The starting design is a 71-residue minibinder that lays its second and third helices against a DUF3775 domain-containing protein from Rhodobacterales.

Target: MTEIASNKAEQVALMAREIERAEPELRAFIADMNEDEQAELVALVWTGRGVFEAEEFEQAVETARREKTTPTEDYLLATPNLAYDIEAGLEALGIDVTAAAEDVMGR

Starting design: SEAEIDRLSLELIRQYEAAEGNLKRRAEVAERMYDVLRRFRGSKSPLFLQMREVALRFVVSGEWSGKANAQ

A model of the two together, with the target as the first chain:
């Protein structure tokens, strides 16, 4: 995962946990990412689902670029378990989600 | 066990096939597939890998292409 910072991915997950209140902010946050960051975010979700293995992350990113047909924010906000998928993906890639969450929340 | 993985995988493949033409139901089945894929990451069971391919095709051709989101 080379384009999107892990704390950016965790910030998306945190906002998604509060989607009822945070949807407009989350949508804008995703829409402001560049195309490479958005593709990595989608690939992270797919890795978290287990449809791509962690070792296949670059392949998942390329697939996300190639197959994109809708704005990334629209796709991800329709995902019923977005926060869970992101956190599962970070864990699969060996990224410490607890440390990233604490950094974002300022605990 | 591999027998448990095979049983769960086959059941979900069958549910997915039975839901042909019902995108909402296939999305529900796919969520259960993801649970199994995460729970048994690294399995080389042929039925598990078949289920993984079914889920992959769903996210690439059905879900990401905007069919579920466009409605």
């Amino acid at each position: 995962m080379t384009e999107i910072a892990s704390n950016k991915a965790e910030q998306v997950a945190l906002m998604a946990r509060e989607i009822e209140r945070a949807e407009p902010e989350l949508r804008a946050f995703i829409a402001d990412m560049n195309e490479d960051e958005q593709a990595e975010l989608v690939a992270l979700v797919w890795t978290g689902r287990g449809v791509f293995e962690a070792e296949e992350f670059e392949q998942a990113v390329e697939t996300a670029r190639r197959e994109k047909t809708t704005p990334t924010e629209d796709y991800l906000l329709a995902t019923p378990n977005l926060a869970y998928d992101i956190e599962a993906g970070l864990e699969a890639l060996g990224i410490d989600v607890t440390a990233a969450a604490e950094d974002v929340m300022g605990r | 066990s591999e027998a448990e993985i095979d049983r769960l995988s086959l059941e979900l493949i069958r549910q997915y096939e039975a839901a042909e033409g019902n995108l909402k139901r296939r999305a529900e089945v796919a969520e259960r597939m993801y649970d199994v894929l995460r729970r048994f990451r690294g399995s080389k069971s042929p039925l598990f890998l078949q289920m993984r391919e079914v889920a992959l095709r769903f996210v690439v051709s059905g879900e990401w292409s905007g069919k579920a989101n466009a409605q």

From helix 2, the binder's Y34, L37 and R38 cover the target's G48 to V51 loop and its flanks. From helix 3, V59, V60 and W64 sit around the target's W46 and E67, while R52 and E63 form salt bridges with the target's E53 and R49, respectively. All structures and binding effects here are inferred by computation, not observed. Each step is compared with the parent sequence, the best design up to that point.

What happens with L to M at position 37, R to K at 41 and V to T at 60? The combination ranks worse and is dropped. M37 still covers the target's G50 and V51, but K41 loses arginine's hydrogen bond to the target's T47 backbone. The more polar T60 shifts from the target's E67 toward W46, F52 and T63. Either change could contribute.

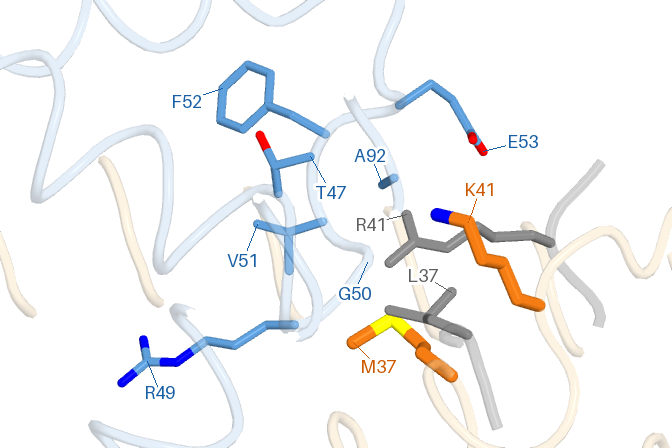
L to M at 37 and R to K at 41 near the target's T47, G50 and V51, with old side chains gray, new ones orange and target residues blue. Only one of the repeated predictions is pictured each time, with dashes for its possible hydrogen bonds; only those that persist from model to model count as bonds in the text.

How about F to Y at position 48, E to M at 53 and N to L at 69? This variant ranks better and becomes the parent sequence. The new side chains do little directly: Y48 only grazes the target's E53, and the other two make no lasting contact. Elsewhere, the binder's V60, W64 and S65 gain contacts, so helix 3 may settle differently, though no single replacement can take the credit.

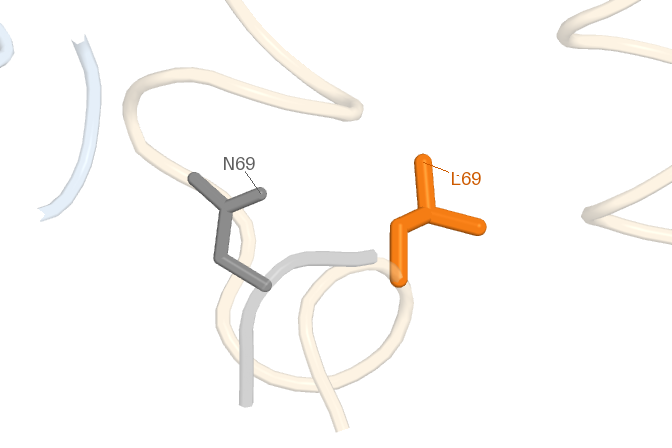
N to L at 69, with the old binder overlaid on the new pose and no target residue close enough to draw.

What does W to Y at position 64 do? It is predicted to be advantageous and is carried forward. Tyrosine keeps tryptophan's seat among the target's V42, W46, A64, E67, K68 and Y75, along with the hydrogen bonds to A64 and T69, while giving up T72. The smaller ring may simply fit more comfortably.

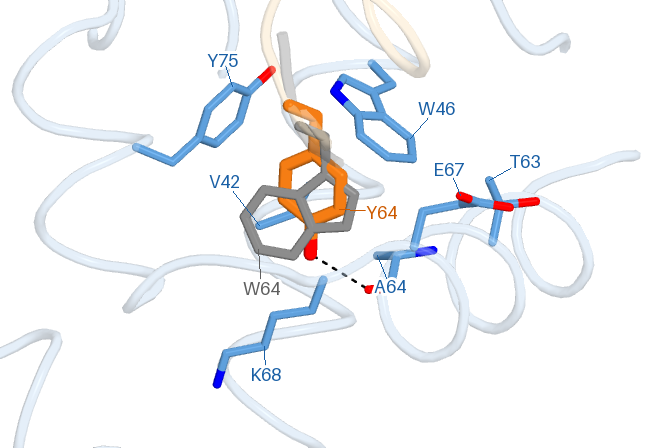
W to Y at 64 among the target's V42, W46, E67 and Y75.

Next, what of Y to F at position 48, E to N at 63 and K to E at 67? Together they are predicted to be very damaging, so the parent sequence stays. N63 loses the salt bridge to the target's R49, and position 67 loses its bridge to the target's E67, swapping a complementary charge for a matching one. These losses probably matter more than the faint contact made by Y48.

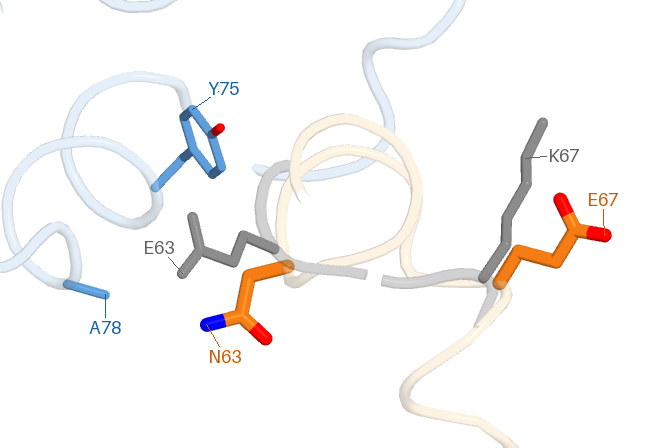
E to N at 63 and K to E at 67 near the target's Y75 and A78, with the old binder overlaid on the new pose.

Does A to L at position 27 make a difference? It ranks worse and is not kept. Neither side chain on this part of helix 2 steadily touches the target, so the contacts leave the result unexplained.

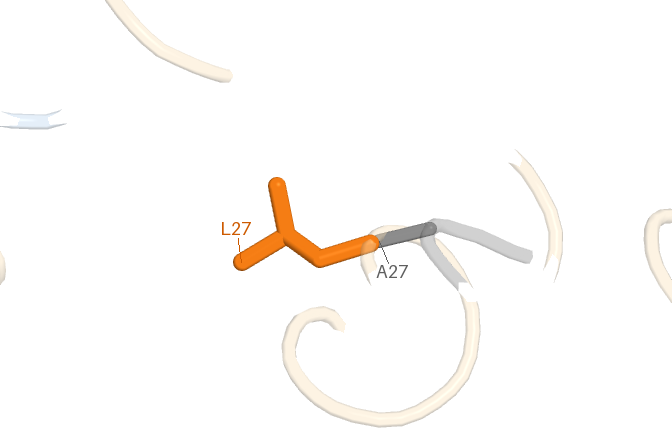
A to L at 27, with no target residue close enough to draw.

What if V to T at position 60 accompanies Y to W at 64? The pair is expected to reduce affinity sharply and is discarded. T60 lets go of the target's E67, and W64 retains only the target's Y75 from tyrosine's extensive site. Tryptophan occupied that site earlier, so its size alone seems an incomplete explanation.

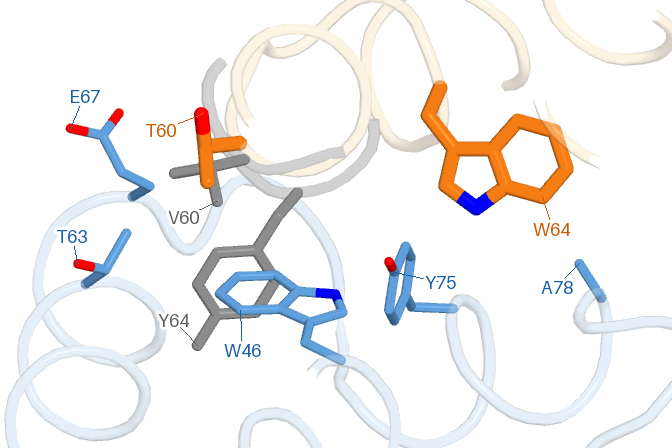
Y to W at 64 and V to T at 60 beside the target's W46, E67 and Y75, with the old binder overlaid on the new pose.

How does Y to Q at position 34 fare? By the model, this design is less likely to bind, and it is set aside. The ring lay against the target's R49 and V51, whereas glutamine offers just a hydrogen bond to R49. A broad surface appears to serve this spot better than a polar link.

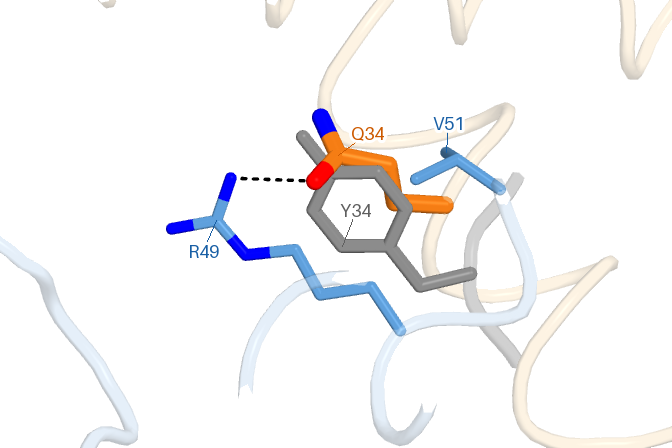
Y to Q at 34 beside the target's R49 and V51.

And R to T at position 38? It is predicted to be tolerated, ranking about level with the parent sequence, which is retained. Threonine rests against the target's R49, giving up arginine's contacts with G48 and Y84 and its salt bridge to D85. That bridge therefore looks dispensable.

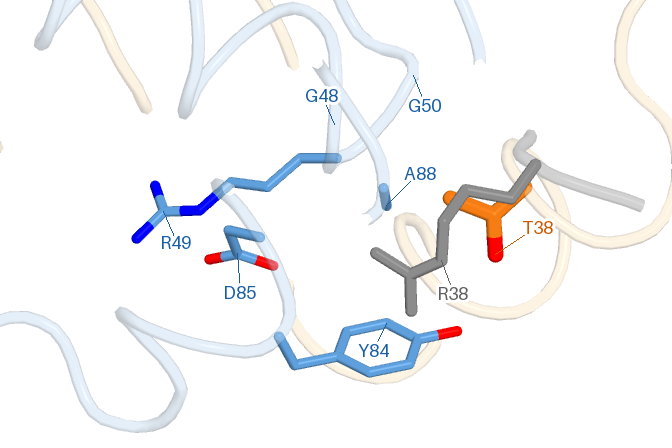
R to T at 38 near the target's G48, R49, Y84 and D85.

What comes of V to L at position 59, E to G at 63 and K to A at 67? The set ranks far worse and goes no further. L59 reaches beyond the target's W46 to R49 and V51, but the salt bridges from positions 63 and 67 vanish again. Glycine may also loosen helix 3.

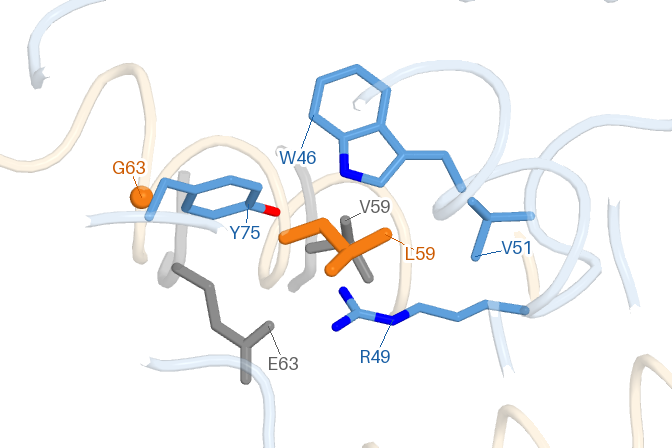
V to L at 59 and E to G at 63 near the target's W46, R49, V51 and Y75.

What about Y to F at position 34, L to I at 37 and Y to N at 64? A large drop in affinity is expected, and the parent sequence stands. F34 preserves the ring's contacts, while I37 loses the target's V51. The likeliest culprit is N64, which is small and polar and leaves tyrosine's site by the target's W46 and Y75 empty.

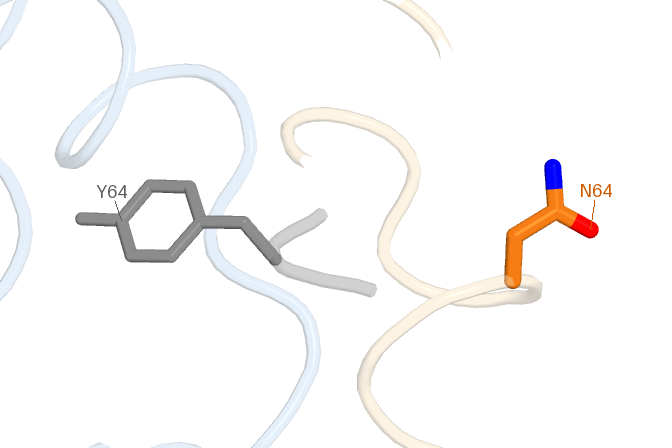
Y to N at 64, with the old binder overlaid on the new pose and no target residue close enough to draw.

Where do L to S at position 37, V to N at 60 and K to N at 67 lead? They rank far worse and are rejected. The model cannot place this binder reliably, so new contacts are unknown. The step removes nonpolar cover from the target's V51 and W46, plus the charge that paired with its E67, and any of these could matter.

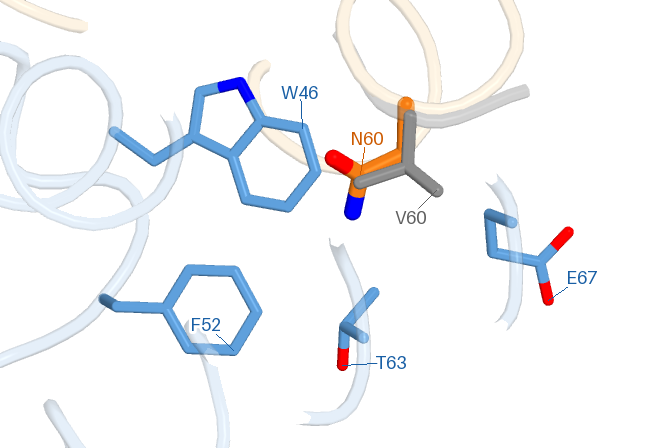
V to N at 60 near the target's W46, F52, T63 and E67, with the variant overlaid on the earlier pose.

What is the effect of L to E at position 37 with R to N at 52? The prediction is severe damage, and neither replacement is kept. The binding arrangement is again uncertain. Glutamate plausibly suits the nonpolar patch at the target's G50 and V51 poorly, and asparagine cannot replace arginine's salt bridges to the target's E53 and E56.

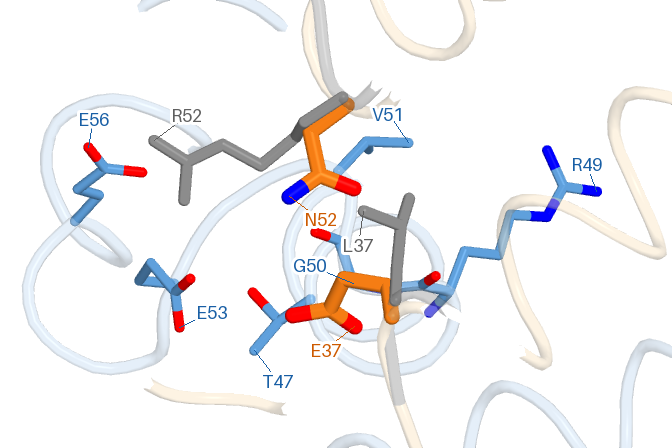
R to N at 52 and L to E at 37 near the target's G50, V51, E53 and E56, with the variant overlaid on the earlier pose.

How does the design respond to S to Y at position 65? It ranks worse, so serine stays. Serine sat against the target's E67, with its backbone hydrogen-bonded to T69. Tyrosine merely brushes the target's Y75, and the binder's positions 64 and 65 both lose their backbone links to T69, suggesting that bulk disturbs this close approach.

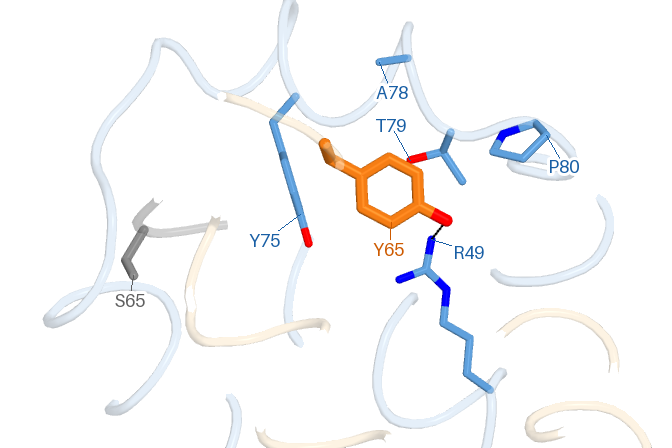
S to Y at 65 near the target's Y75, A78 and P80, with the old binder overlaid on the new pose.

What follows from R to F at position 41 and V to S at 60? The model makes binding much less likely, and the pair is dropped. F41 meets the target's E53 but cannot reproduce arginine's hydrogen bonds to the T47 and G48 backbone. S60 only skims the target's W46, T63 and E67, where valine sat firmly.

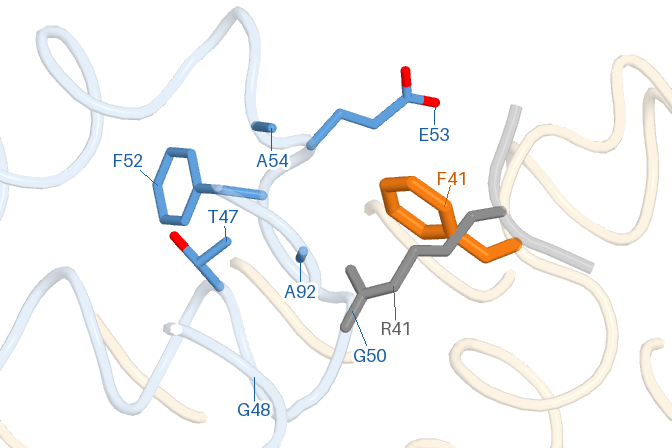
R to F at 41 near the target's T47, G48 and E53.

How do E to M at position 31, L to K at 37 and E to N at 63 turn out? They rank far below the parent sequence, which remains in place. No dependable pose emerges. The replacements put a charge where leucine covered the target's V51 and remove the partners of the target's N81 and R49, so the cause cannot be narrowed down.

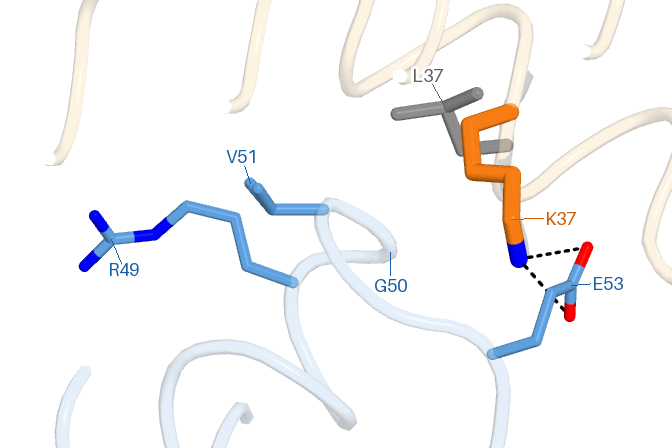
L to K at 37 near the target's R49, G50, V51 and E53.

What results from R to W at position 38 with A to L at 68? The pair is expected to enhance affinity and gives the new parent sequence. W38 trades the salt bridge to the target's D85 for contact with A88 and A92, stays against G48 and hydrogen-bonds to Y84. These small target residues plausibly leave room for a broad ring. Position 68 has no steady contact before or after, although an indirect contribution remains possible.

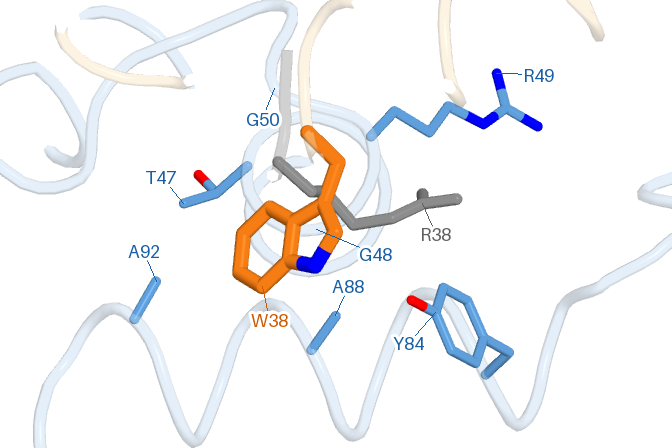
R to W at 38 among the target's G48, Y84, A88 and A92.

What happens when Y to F at position 34 joins L to E at 37? The variant ranks far worse and is left behind. Its placement is unresolved. Phenylalanine preserved the ring's contacts earlier, so suspicion falls mainly on the charge introduced at 37, where leucine covered the target's G50 and V51.

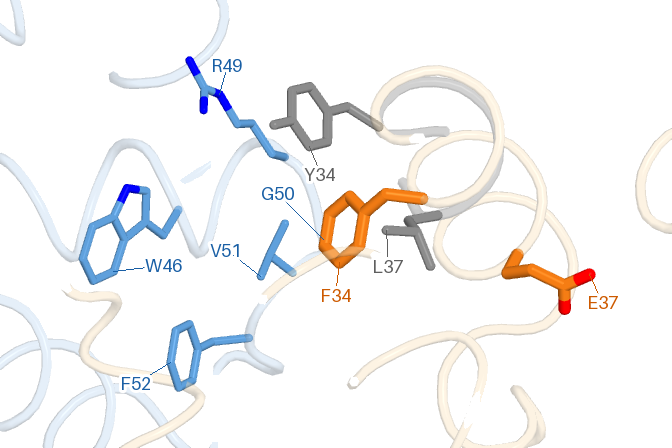
L to E at 37 and Y to F at 34 near the target's R49, G50 and V51, with the variant overlaid on the earlier pose.

What does R to I at position 52 bring? It is predicted to be highly damaging and is not adopted. The model finds no trustworthy arrangement. Arginine both lay along the target's V51 and paired with its E53, and a short, uncharged side chain presumably cannot do both jobs.

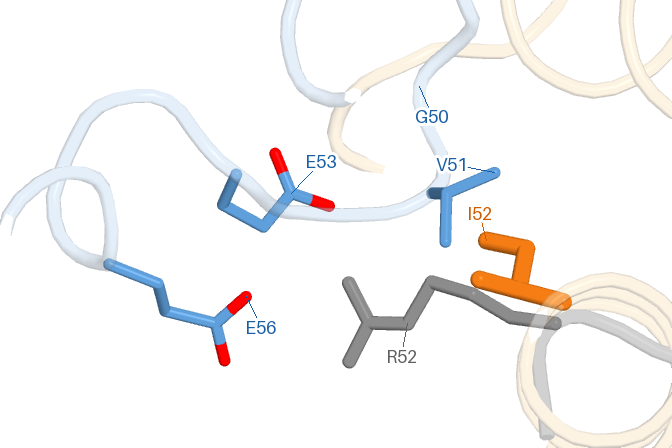
R to I at 52 near the target's V51, E53 and E56, with the variant overlaid on the earlier pose.

The best design overall carries R to W at position 38, F to Y at 48, E to M at 53, W to Y at 64, A to L at 68 and N to L at 69. It ranks far better than the start, and its modelled interface is confident.

Final design: SEAEIDRLSLELIRQYEAAEGNLKRRAEVAERMYDVLWRFRGSKSPLYLQMRMVALRFVVSGEYSGKLLAQ

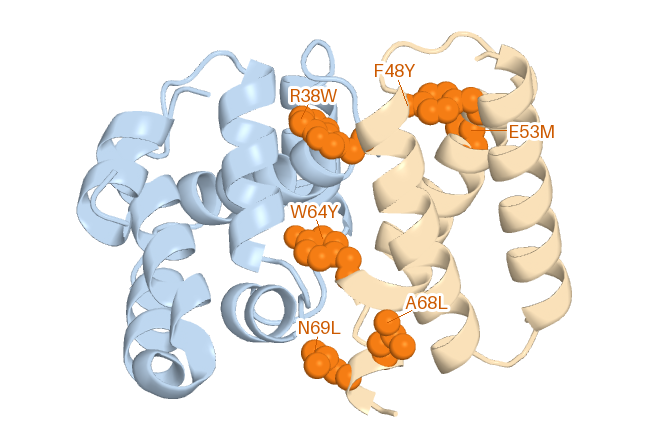
The final complex, with the target pale blue, the binder pale orange and side chains that differ from the start as orange spheres.

Along helix 2, the predictions favor a ring at binder position 34 and leucine at 37 to cover the target's R49 to V51 stretch. Tryptophan at 38, tested only alongside L68, appears to suit the surface by the target's A88 and A92. Along helix 3, they favor nonpolar residues at 56, 59 and 60, tyrosine at 64 between the target's W46 and Y75, and a small residue at 65 beside its T69.

They also favor arginine at binder position 52 for the target's E53 and glutamate at 63 for its R49. The changes to avoid are removing those charges, putting polar or charged groups at 37 or 60, losing the ring at 34 or 64, and adding bulk at 65. The evidence for positions 37, 60 and 63 is less direct, since each was only ever replaced in combination.